Q: The target is large ribosomal subunit protein uL30 from Anaeromyxobacter dehalogenans.

Target sequence: MAAIKVKLVRGLAGCPWPHRVIVEGLGLKKRESTKLLPDTPQTLGMIAKVSYLVEWERVDAAPPPGRKARKAAARS

Starting minibinder: HGGDDEEEARNRRLFERFKRVFREAIRKYRSAEAIFAAAKEWAAENVEDPDLFEAFLAMAMIELLIYEFERRLGALSQ

A model of the two together, with the target as the first chain:
Amino acid sequence: MAAIKVKLVRGLAGCPWPHRVIVEGLGLKKRESTKLLPDTPQTLGMIAKVSYLVEWERVDAAPPPGRKARKAAARS
Amino acid sequence: HGGDDEEEARNRRLFERFKRVFREAIRKYRSAEAIFAAAKEWAAENVEDPDLFEAFLAMAMIELLIYEFERRLGALSQ
């Protein structure tokens, strides 16, 4: 199914509180964290508000019995 | 109105309380609509900054969407 993979690429120190809230809502706690999100206008709208903090790409999210590899890291 | 440090501490406390209220609403209510309504009611009474208010509501909305999305992913794998 279509999804958005988002990655936090900068620290949150000094960021406005609304942006820190948005990042935590996206499921990102620390720099270099990633999260798989629903591909919806709500997700894209939130990413747009914090675009300077994240990198994102559309992906095809599959059920995780090890098949797609969210890379081997997802297995560890 | 305080300085930056006091506003920082206030916003941190507001956010921590909002997260707790939201988490409790998830346990208490049976539908996403009721959960979101409880979160919105609390934020309307406690958050005066409109940007922070909108961010709290956006967080509540996306957290519910993520929860459902992840359940669907799990159901597909099973």
């Amino acid at each position: 199914m279509a999804a958005i993979k988002v990655k936090l690429v900068r620290g949150l120190a000094g960021c406005p509180w609304p942006h820190r809230v948005i990042v935590e809502g996206l499921g990102l706690k620390k720099r270099e964290s990633t999260k798989l999100l629903p591909d919806t206008p709500q997700t894209l709208g939130m990413i747009a508000k914090v675009s300077y903090l994240v990198e994102w790409e559309r992906v095809d999210a599959a059920p995780p019995p090890g098949r797609k590899a969210r890379k081997a890291a997802a297995r560890s | 109105h305080g300085g930056d440090d006091e506003e920082e501490a206030r916003n941190r406390r507001l956010f921590e309380r909002f997260k707790r209220v939201f988490r409790e609403a998830i346990r208490k209510y049976r539908s996403a609509e009721a959960i979101f309504a409880a979160a919105k009611e609390w934020a309307a009474e406690n958050v005066e900054d409109p940007d922070l208010f909108e961010a709290f509501l956006a967080m509540a909305m996306i957290e519910l969407l993520i929860y459902e999305f992840e359940r669907r992913l799990g159901a597909l794998s099973q």

A: All structures and binding effects discussed here are computed predictions, not measurements.

Q: What does Arg12His + Phe15Val + Asp51Val do to the starting binder, our template?

A: Binder Arg12 touches target Trp17, Phe15 covers target Trp17, Val21 and Glu24, and Asp51 meets target Pro18. The set is predicted to impair binding. His12 and Val51 keep their partners, but Val15 reaches only Glu24, probably leaving a hydrophobic patch less covered.

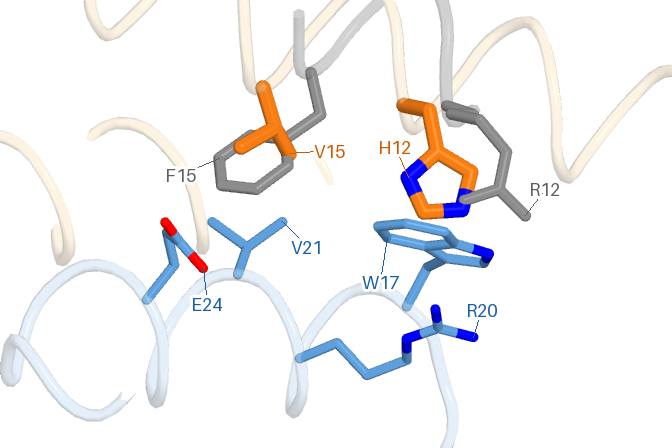
Phe15Val and Arg12His, with old side chains gray and new ones orange, beside target Trp17, Val21 and Glu24 in blue. Dashes in these pictures mark polar contacts in a single prediction; some don't hold up in repeat predictions, and the text doesn't count them.

Q: And Glu8Asp + Phe15Leu + Ala75Glu + Ser77Asn?

A: Besides Phe15's contacts, Glu8 hydrogen-bonds to target Trp17 and pairs with Arg20, Ser77 touches target Pro63, and Ala75 has no partner. The design is predicted to be neutral. Asp8 loses the salt bridge and Leu15 retains only target Val21, but Asn77 gains a backbone hydrogen bond with target Lys68, perhaps compensating.

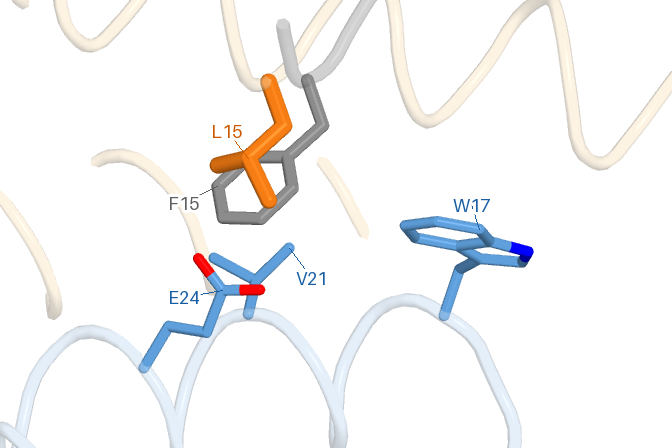
Phe15Leu beside target Trp17, Val21 and Glu24.

Q: What about Asp51Phe + Ala55Val + Phe69Tyr?

A: Asp51 and Ala55 meet target Pro18, with Ala55 also against Val21 and Ile22. Phe69 spans target Met1, Ala3 and Leu36 through Pro38. This combination is computed to be strongly unfavorable. No reliable bound arrangement emerges, so contacts cannot identify the cause.

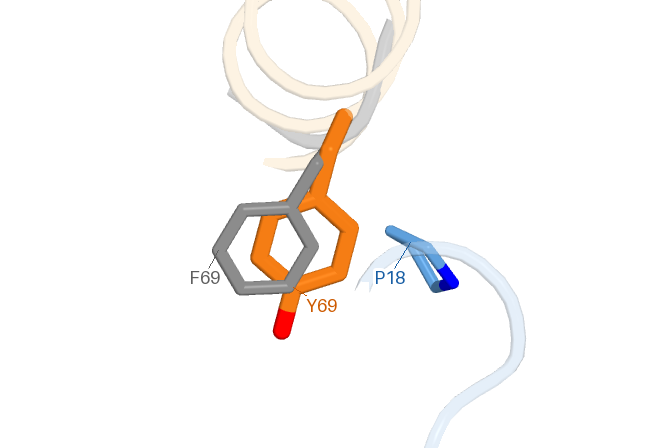
Phe69Tyr near target Pro18, with the old binder superimposed on the new pose.

Q: How does Ile62Phe + Glu63Tyr + Leu65Tyr fare?

A: Ile62 nestles among target Gly25, Gln42, Thr43 and Met46, Glu63 grazes target Glu24 and Gly25, and Leu65 meets target Gln42. Predicted binding hardly changes. Phe62 reaches target Leu26 and Leu37, and Tyr65 hydrogen-bonds to target Thr40, but packing lost at neighboring binder positions may offset this.

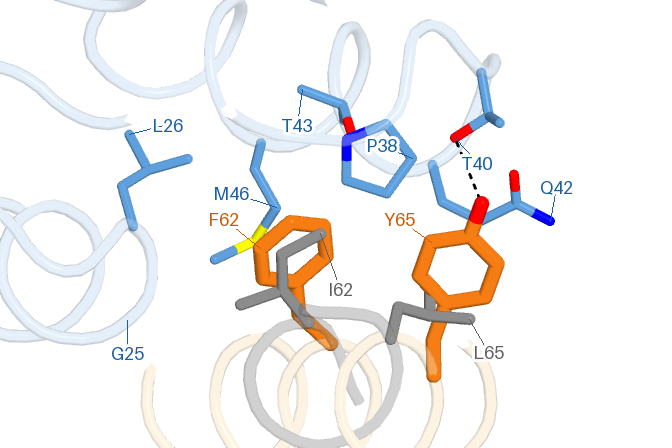
Ile62Phe and Leu65Tyr among target Leu26, Thr40, Gln42 and Met46.

Q: What happens with Phe15Met + Leu52Met + Ile66Trp + Leu76Phe?

A: Phe15 and Leu52 share target Trp17, Ile66 touches target Leu37, and Leu76 meets target Met1 and Pro63. The mutations are predicted to impair binding severely. Both methionines keep the old partners and Trp66 adds more, but Phe76 disengages and binder Phe69 leaves target Met1 and Ala3. The bulky tryptophan may displace that neighbor.

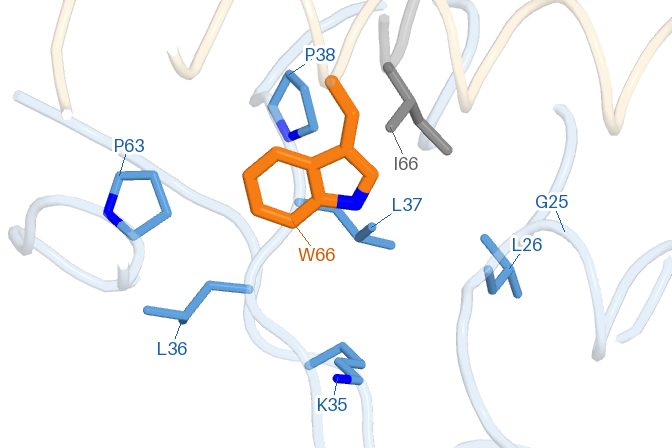
Ile66Trp beside target Leu36, Leu37, Pro38 and Pro63.

Q: And Ile26Met + Met59Phe + Leu76Pro?

A: Ile26 has no steady partner, Met59 lies on target Val21 and Gly25, and Leu76 on target Met1 and Pro63. The predicted effect is neutral. Phe59 adds target Glu24 while Pro76 loses contact, possibly an even trade.

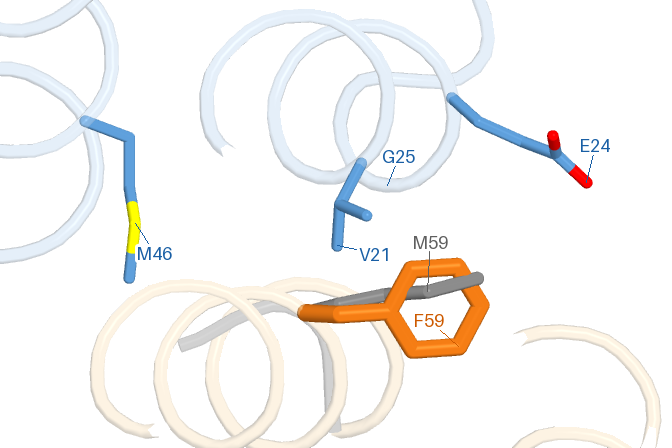
Met59Phe beside target Val21, Glu24 and Gly25.

Q: What does Ile62Tyr + Ile66Leu do?

A: Ile62 sits between target Gly25 and the helix bearing Thr43, and Ile66 against target Leu37. The pair is predicted to be neutral. Tyr62 hydrogen-bonds to Thr43 and Leu66 adds target Pro38, but binder Ala58, Met59 and Leu65 lose packing, which may cancel the gains.

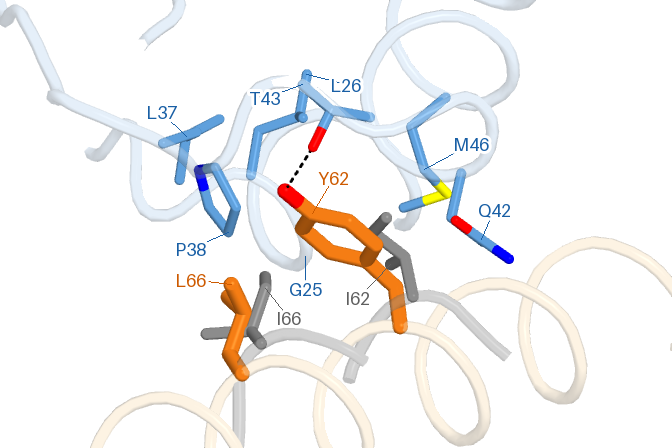
Ile62Tyr and Ile66Leu near target Leu37, Pro38 and Thr43.

Q: How about Asn11Leu + Phe56Met + Leu76Ile + Ser77Phe?

A: Asn11 touches target Trp17, Phe56 target Val21, and both Leu76 and Ser77 target Pro63. Computed binding stays about level. Leu11 keeps its partner and Phe77 adds target Ala62, perhaps balancing the faint contacts of Met56 and Ile76.

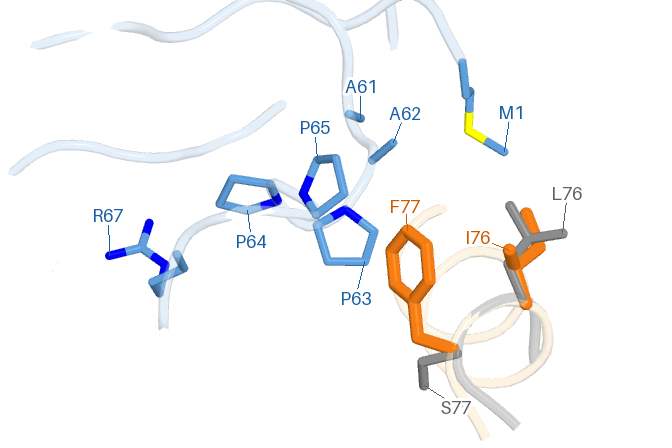
Ser77Phe and Leu76Ile near target Met1, Ala62 and Pro63.

Q: And Arg12His + Phe56Trp + Glu70Trp?

A: Arg12 rests on target Trp17 and Phe56 on target Val21, while Glu70 forms a salt bridge with target Lys35. The design is predicted to be highly deleterious. Tryptophan cannot form that bridge, but the modelled complex is too uncertain to assign blame.

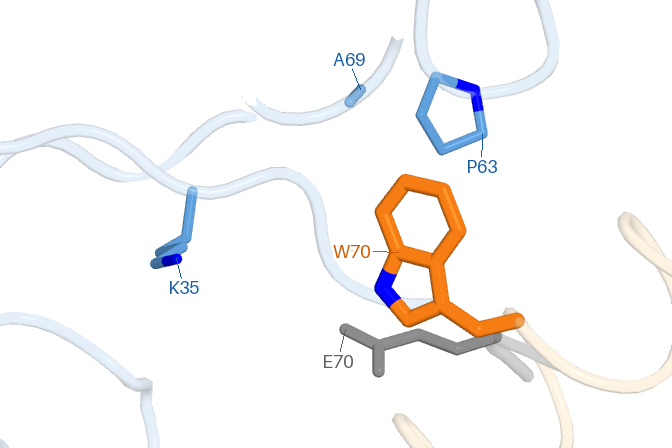
Glu70Trp with target Lys35, Pro63 and Ala69.

Q: What comes of Glu8Asn + Asp51Glu + Glu63Arg + Ser77His?

A: Glu8 engages target Trp17 and Arg20, Asp51 target Pro18 and Ser77 target Pro63, while Glu63 skims target Glu24 and Gly25. Binding is predicted to be essentially unchanged. Arg63 hydrogen-bonds to Gly25's backbone, possibly making up for the salt bridge that uncharged Asn8 loses.

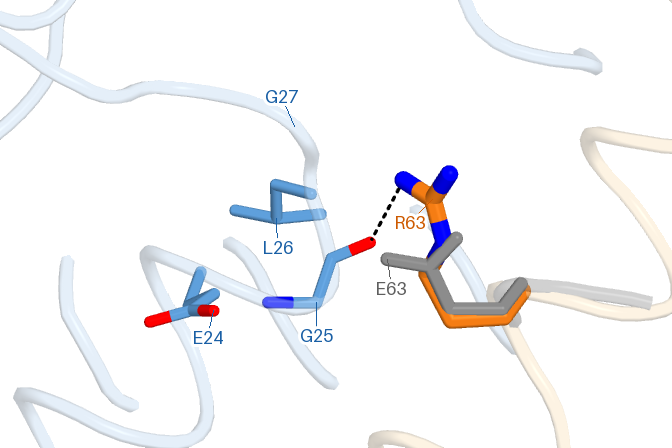
Glu63Arg beside target Glu24, Gly25 and Leu26.

Q: What about Ile62Met + Ala75Leu?

A: Ile62 contacts target Gly25, Gln42, Thr43 and Met46, and Ala75 has no partner. The pair is predicted to improve binding, and this design becomes the template. Met62 keeps those contacts and adds target Leu37 and Pro38, while binder Ala58 gains a backbone hydrogen bond with Gln42. Flexible, unbranched methionine plausibly fits this hollow better. Leu75 makes no steady contact, though its contribution isn't isolated.

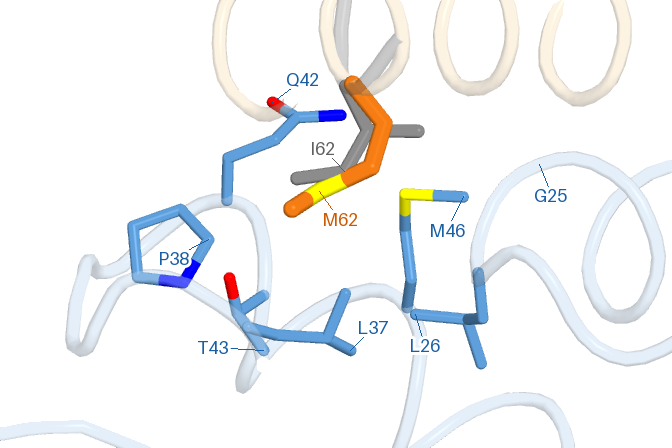
Ile62Met among target Gly25, Leu37, Pro38, Thr43 and Met46.

Q: On that template, what does Leu52Trp + Ala55Phe + Met59Asn + Glu63Arg do?

A: Leu52, Ala55 and Met59 line the target helix from Trp17 to Gly25, while Glu63 lacks a steady partner. The result is computed to be very unfavorable. The binder shifts, Asn59 makes only glancing contact, and Glu8 loses target Trp17 and Arg20. Phe55 may be too large for alanine's niche, and polar asparagine probably suits target Val21 poorly.

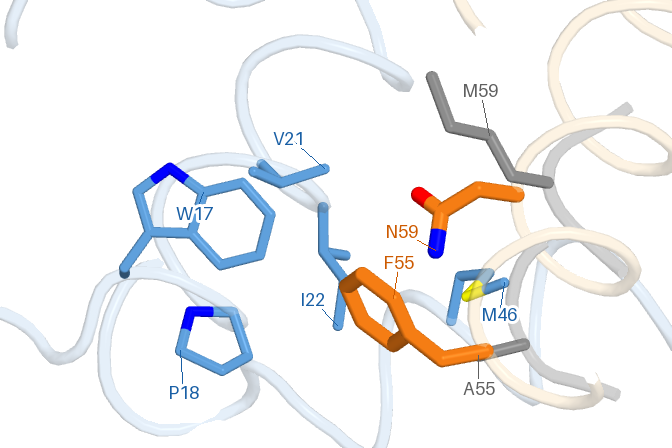
Ala55Phe and Met59Asn near target Pro18, Val21 and Ile22, with the old binder superimposed on the new pose.

Q: And Glu8Asp + Met59Tyr + Glu70Asp + Leu76Pro?

A: Glu8 and Glu70 pair with target Arg20 and Lys35 respectively, Met59 covers target Val21, Glu24 and Gly25, and Leu76 brushes target Pro63. These mutations are predicted to be neutral. Asp8 keeps its bridge, Asp70 loses its own, and Tyr59 leaves Val21. The contacts don't explain why this costs so little.

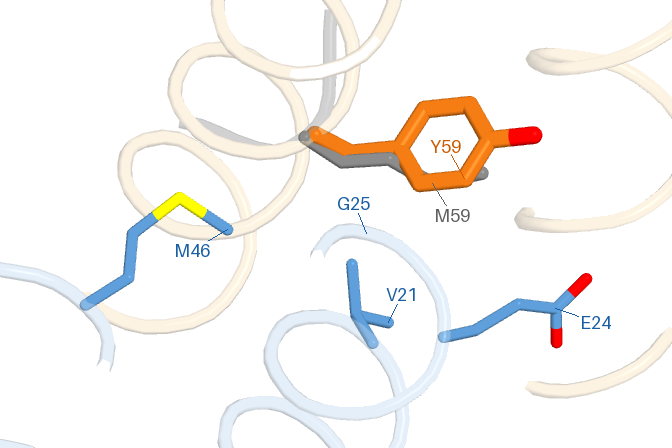
Met59Tyr beside target Val21, Glu24 and Gly25.

Q: How does Phe56Leu + Met61Gln + Glu70Asp fare?

A: The old residues meet target Val21, Gln42 and Lys35, respectively. The design is predicted to impair binding greatly. Leu56 and Asp70 keep their partners, but Gln61 nearly lets go, Phe69 loses target Met1 and Ala3, and binder Arg23 approaches target Lys29. Lost packing and charge repulsion may contribute, though no single mutation is clearly responsible.

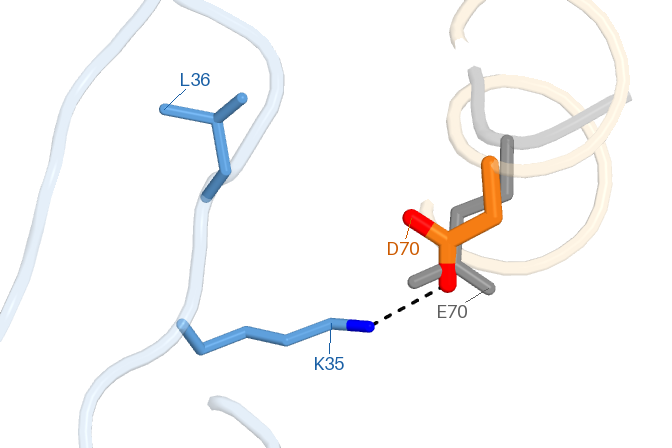
Glu70Asp beside target Lys35 and Leu36.

Q: What happens with Gly3Ser + Met59Phe + Met61Arg?

A: Gly3 has no partner, Met59 covers target Val21, Glu24 and Gly25, and Met61 touches target Gln42. The set is predicted to be slightly beneficial and enters the template. The partners stay the same, so they offer no clear explanation, although a flat ring may lie well over glycine, which lacks a side chain.

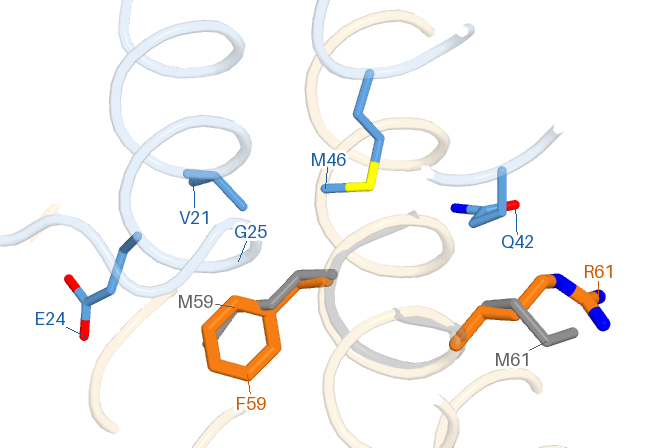
Met59Phe and Met61Arg near target Val21, Gly25 and Gln42.

Q: And Arg17Met + Glu45Lys + Phe56Met + Tyr67Arg?

A: Of these binder residues, only Phe56 steadily touches the target, at Val21. The design is computed to be slightly favorable and becomes the template. Met56 merely grazes Val21 and the others still lack partners, leaving the gain unexplained.

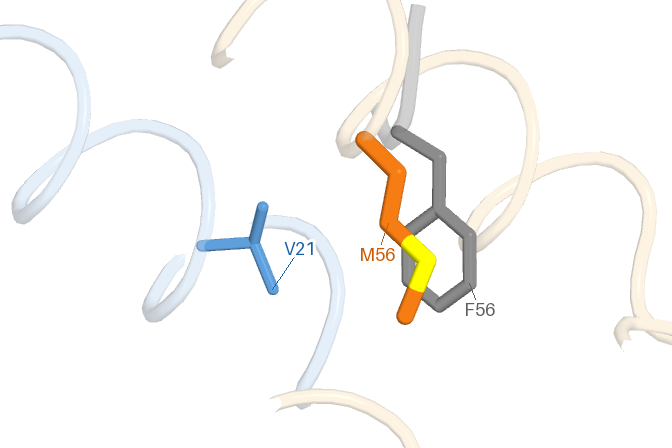
Phe56Met beside target Val21.

Q: What does Ala58Asp + Met62Ser + Phe69Tyr + Leu76Tyr do?

A: Ala58 meets target Gln42 and Met46, Met62 fills the adjacent hollow, Phe69 spans target Met1, Ala3 and Leu36 through Pro38, and Leu76 touches target Met1 and Pro63. The combination is predicted to be deleterious. Asp58 pairs with target Lys49 and Ser62 hydrogen-bonds to target Gly25's backbone, but Ser62 and Tyr69 cover less of the target. The polar gains apparently cannot replace that packing.

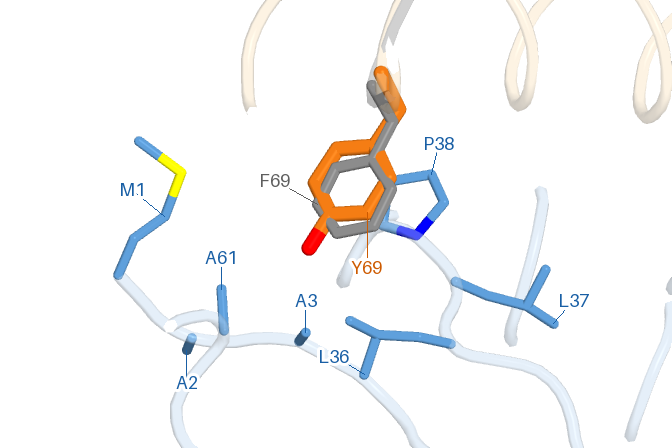
Phe69Tyr among target Met1, Ala3, Leu37 and Pro38.

Q: How about Lys19His + Leu52Trp + Ala58Val?

A: Lys19 forms a salt bridge with target Glu24, Leu52 touches target Trp17 and Pro18, and Ala58 has its backbone hydrogen bond with target Gln42. This is computed to be unfavorable. Trp52 and Val58 reach additional residues, but both polar links vanish and binder Met62 loses target Pro38 and Thr43, suggesting that the added bulk disturbs the fit.

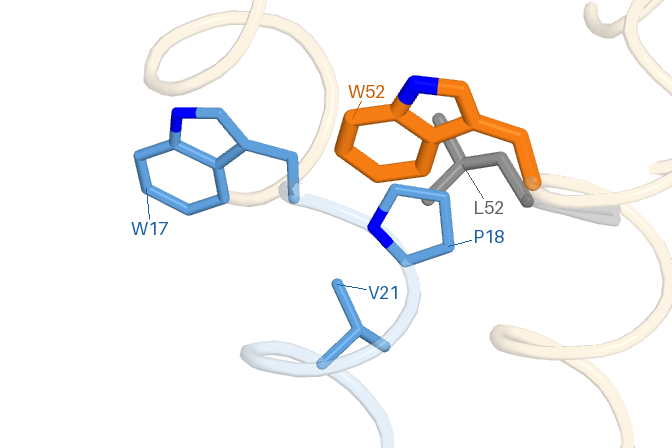
Leu52Trp beside target Trp17, Pro18 and Val21.

Q: Which design is best overall?

A: The one carrying Ile62Met + Ala75Leu, then Gly3Ser + Met59Phe + Met61Arg, then Arg17Met + Glu45Lys + Phe56Met + Tyr67Arg. Together these are predicted to improve binding greatly over the start, with a confidently modelled interface.

Final sequence: HGSDDEEEARNRRLFEMFKRVFREAIRKYRSAEAIFAAAKEWAAKNVEDPDLFEAMLAFARMELLIREFERRLGLLSQ

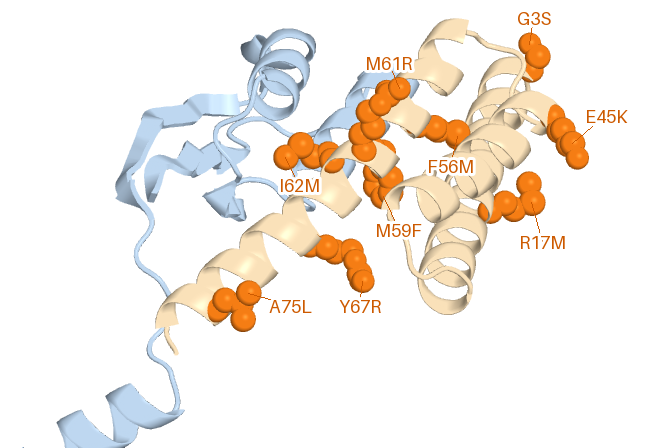
The final complex, with the target pale blue, the binder pale orange and side chains that differ from the start as orange spheres.

Q: What does this target want from a binder?

A: The predictions favor a largely hydrophobic face on the binder's third helix. Methionine at 62 reaches from target Gly25 to Leu37, Pro38 and Met46, while aromatic replacements appear only in neutral designs. Phe69 covers the target's strands, Leu52 meets target Trp17 and Pro18, and phenylalanine or methionine suits position 59. Alanine is the safest choice at 55 and 58.

On the first helix, Phe15 covers target Trp17 and Val21. Binder Glu8, Lys19 and Glu70 complement target Arg20, Glu24 and Lys35, although some neutral designs lose the bridge at 8 or 70.

The predictions argue against enlarging 55 or 58, small or short polar residues at 59 or 62, valine at 15, tyrosine at 69, and tryptophan at 52, 56, 66 or 70. Because the mutations come in groups, each preference is an inference. Broadly, the predictions favor adding contacts while preserving the packing already there.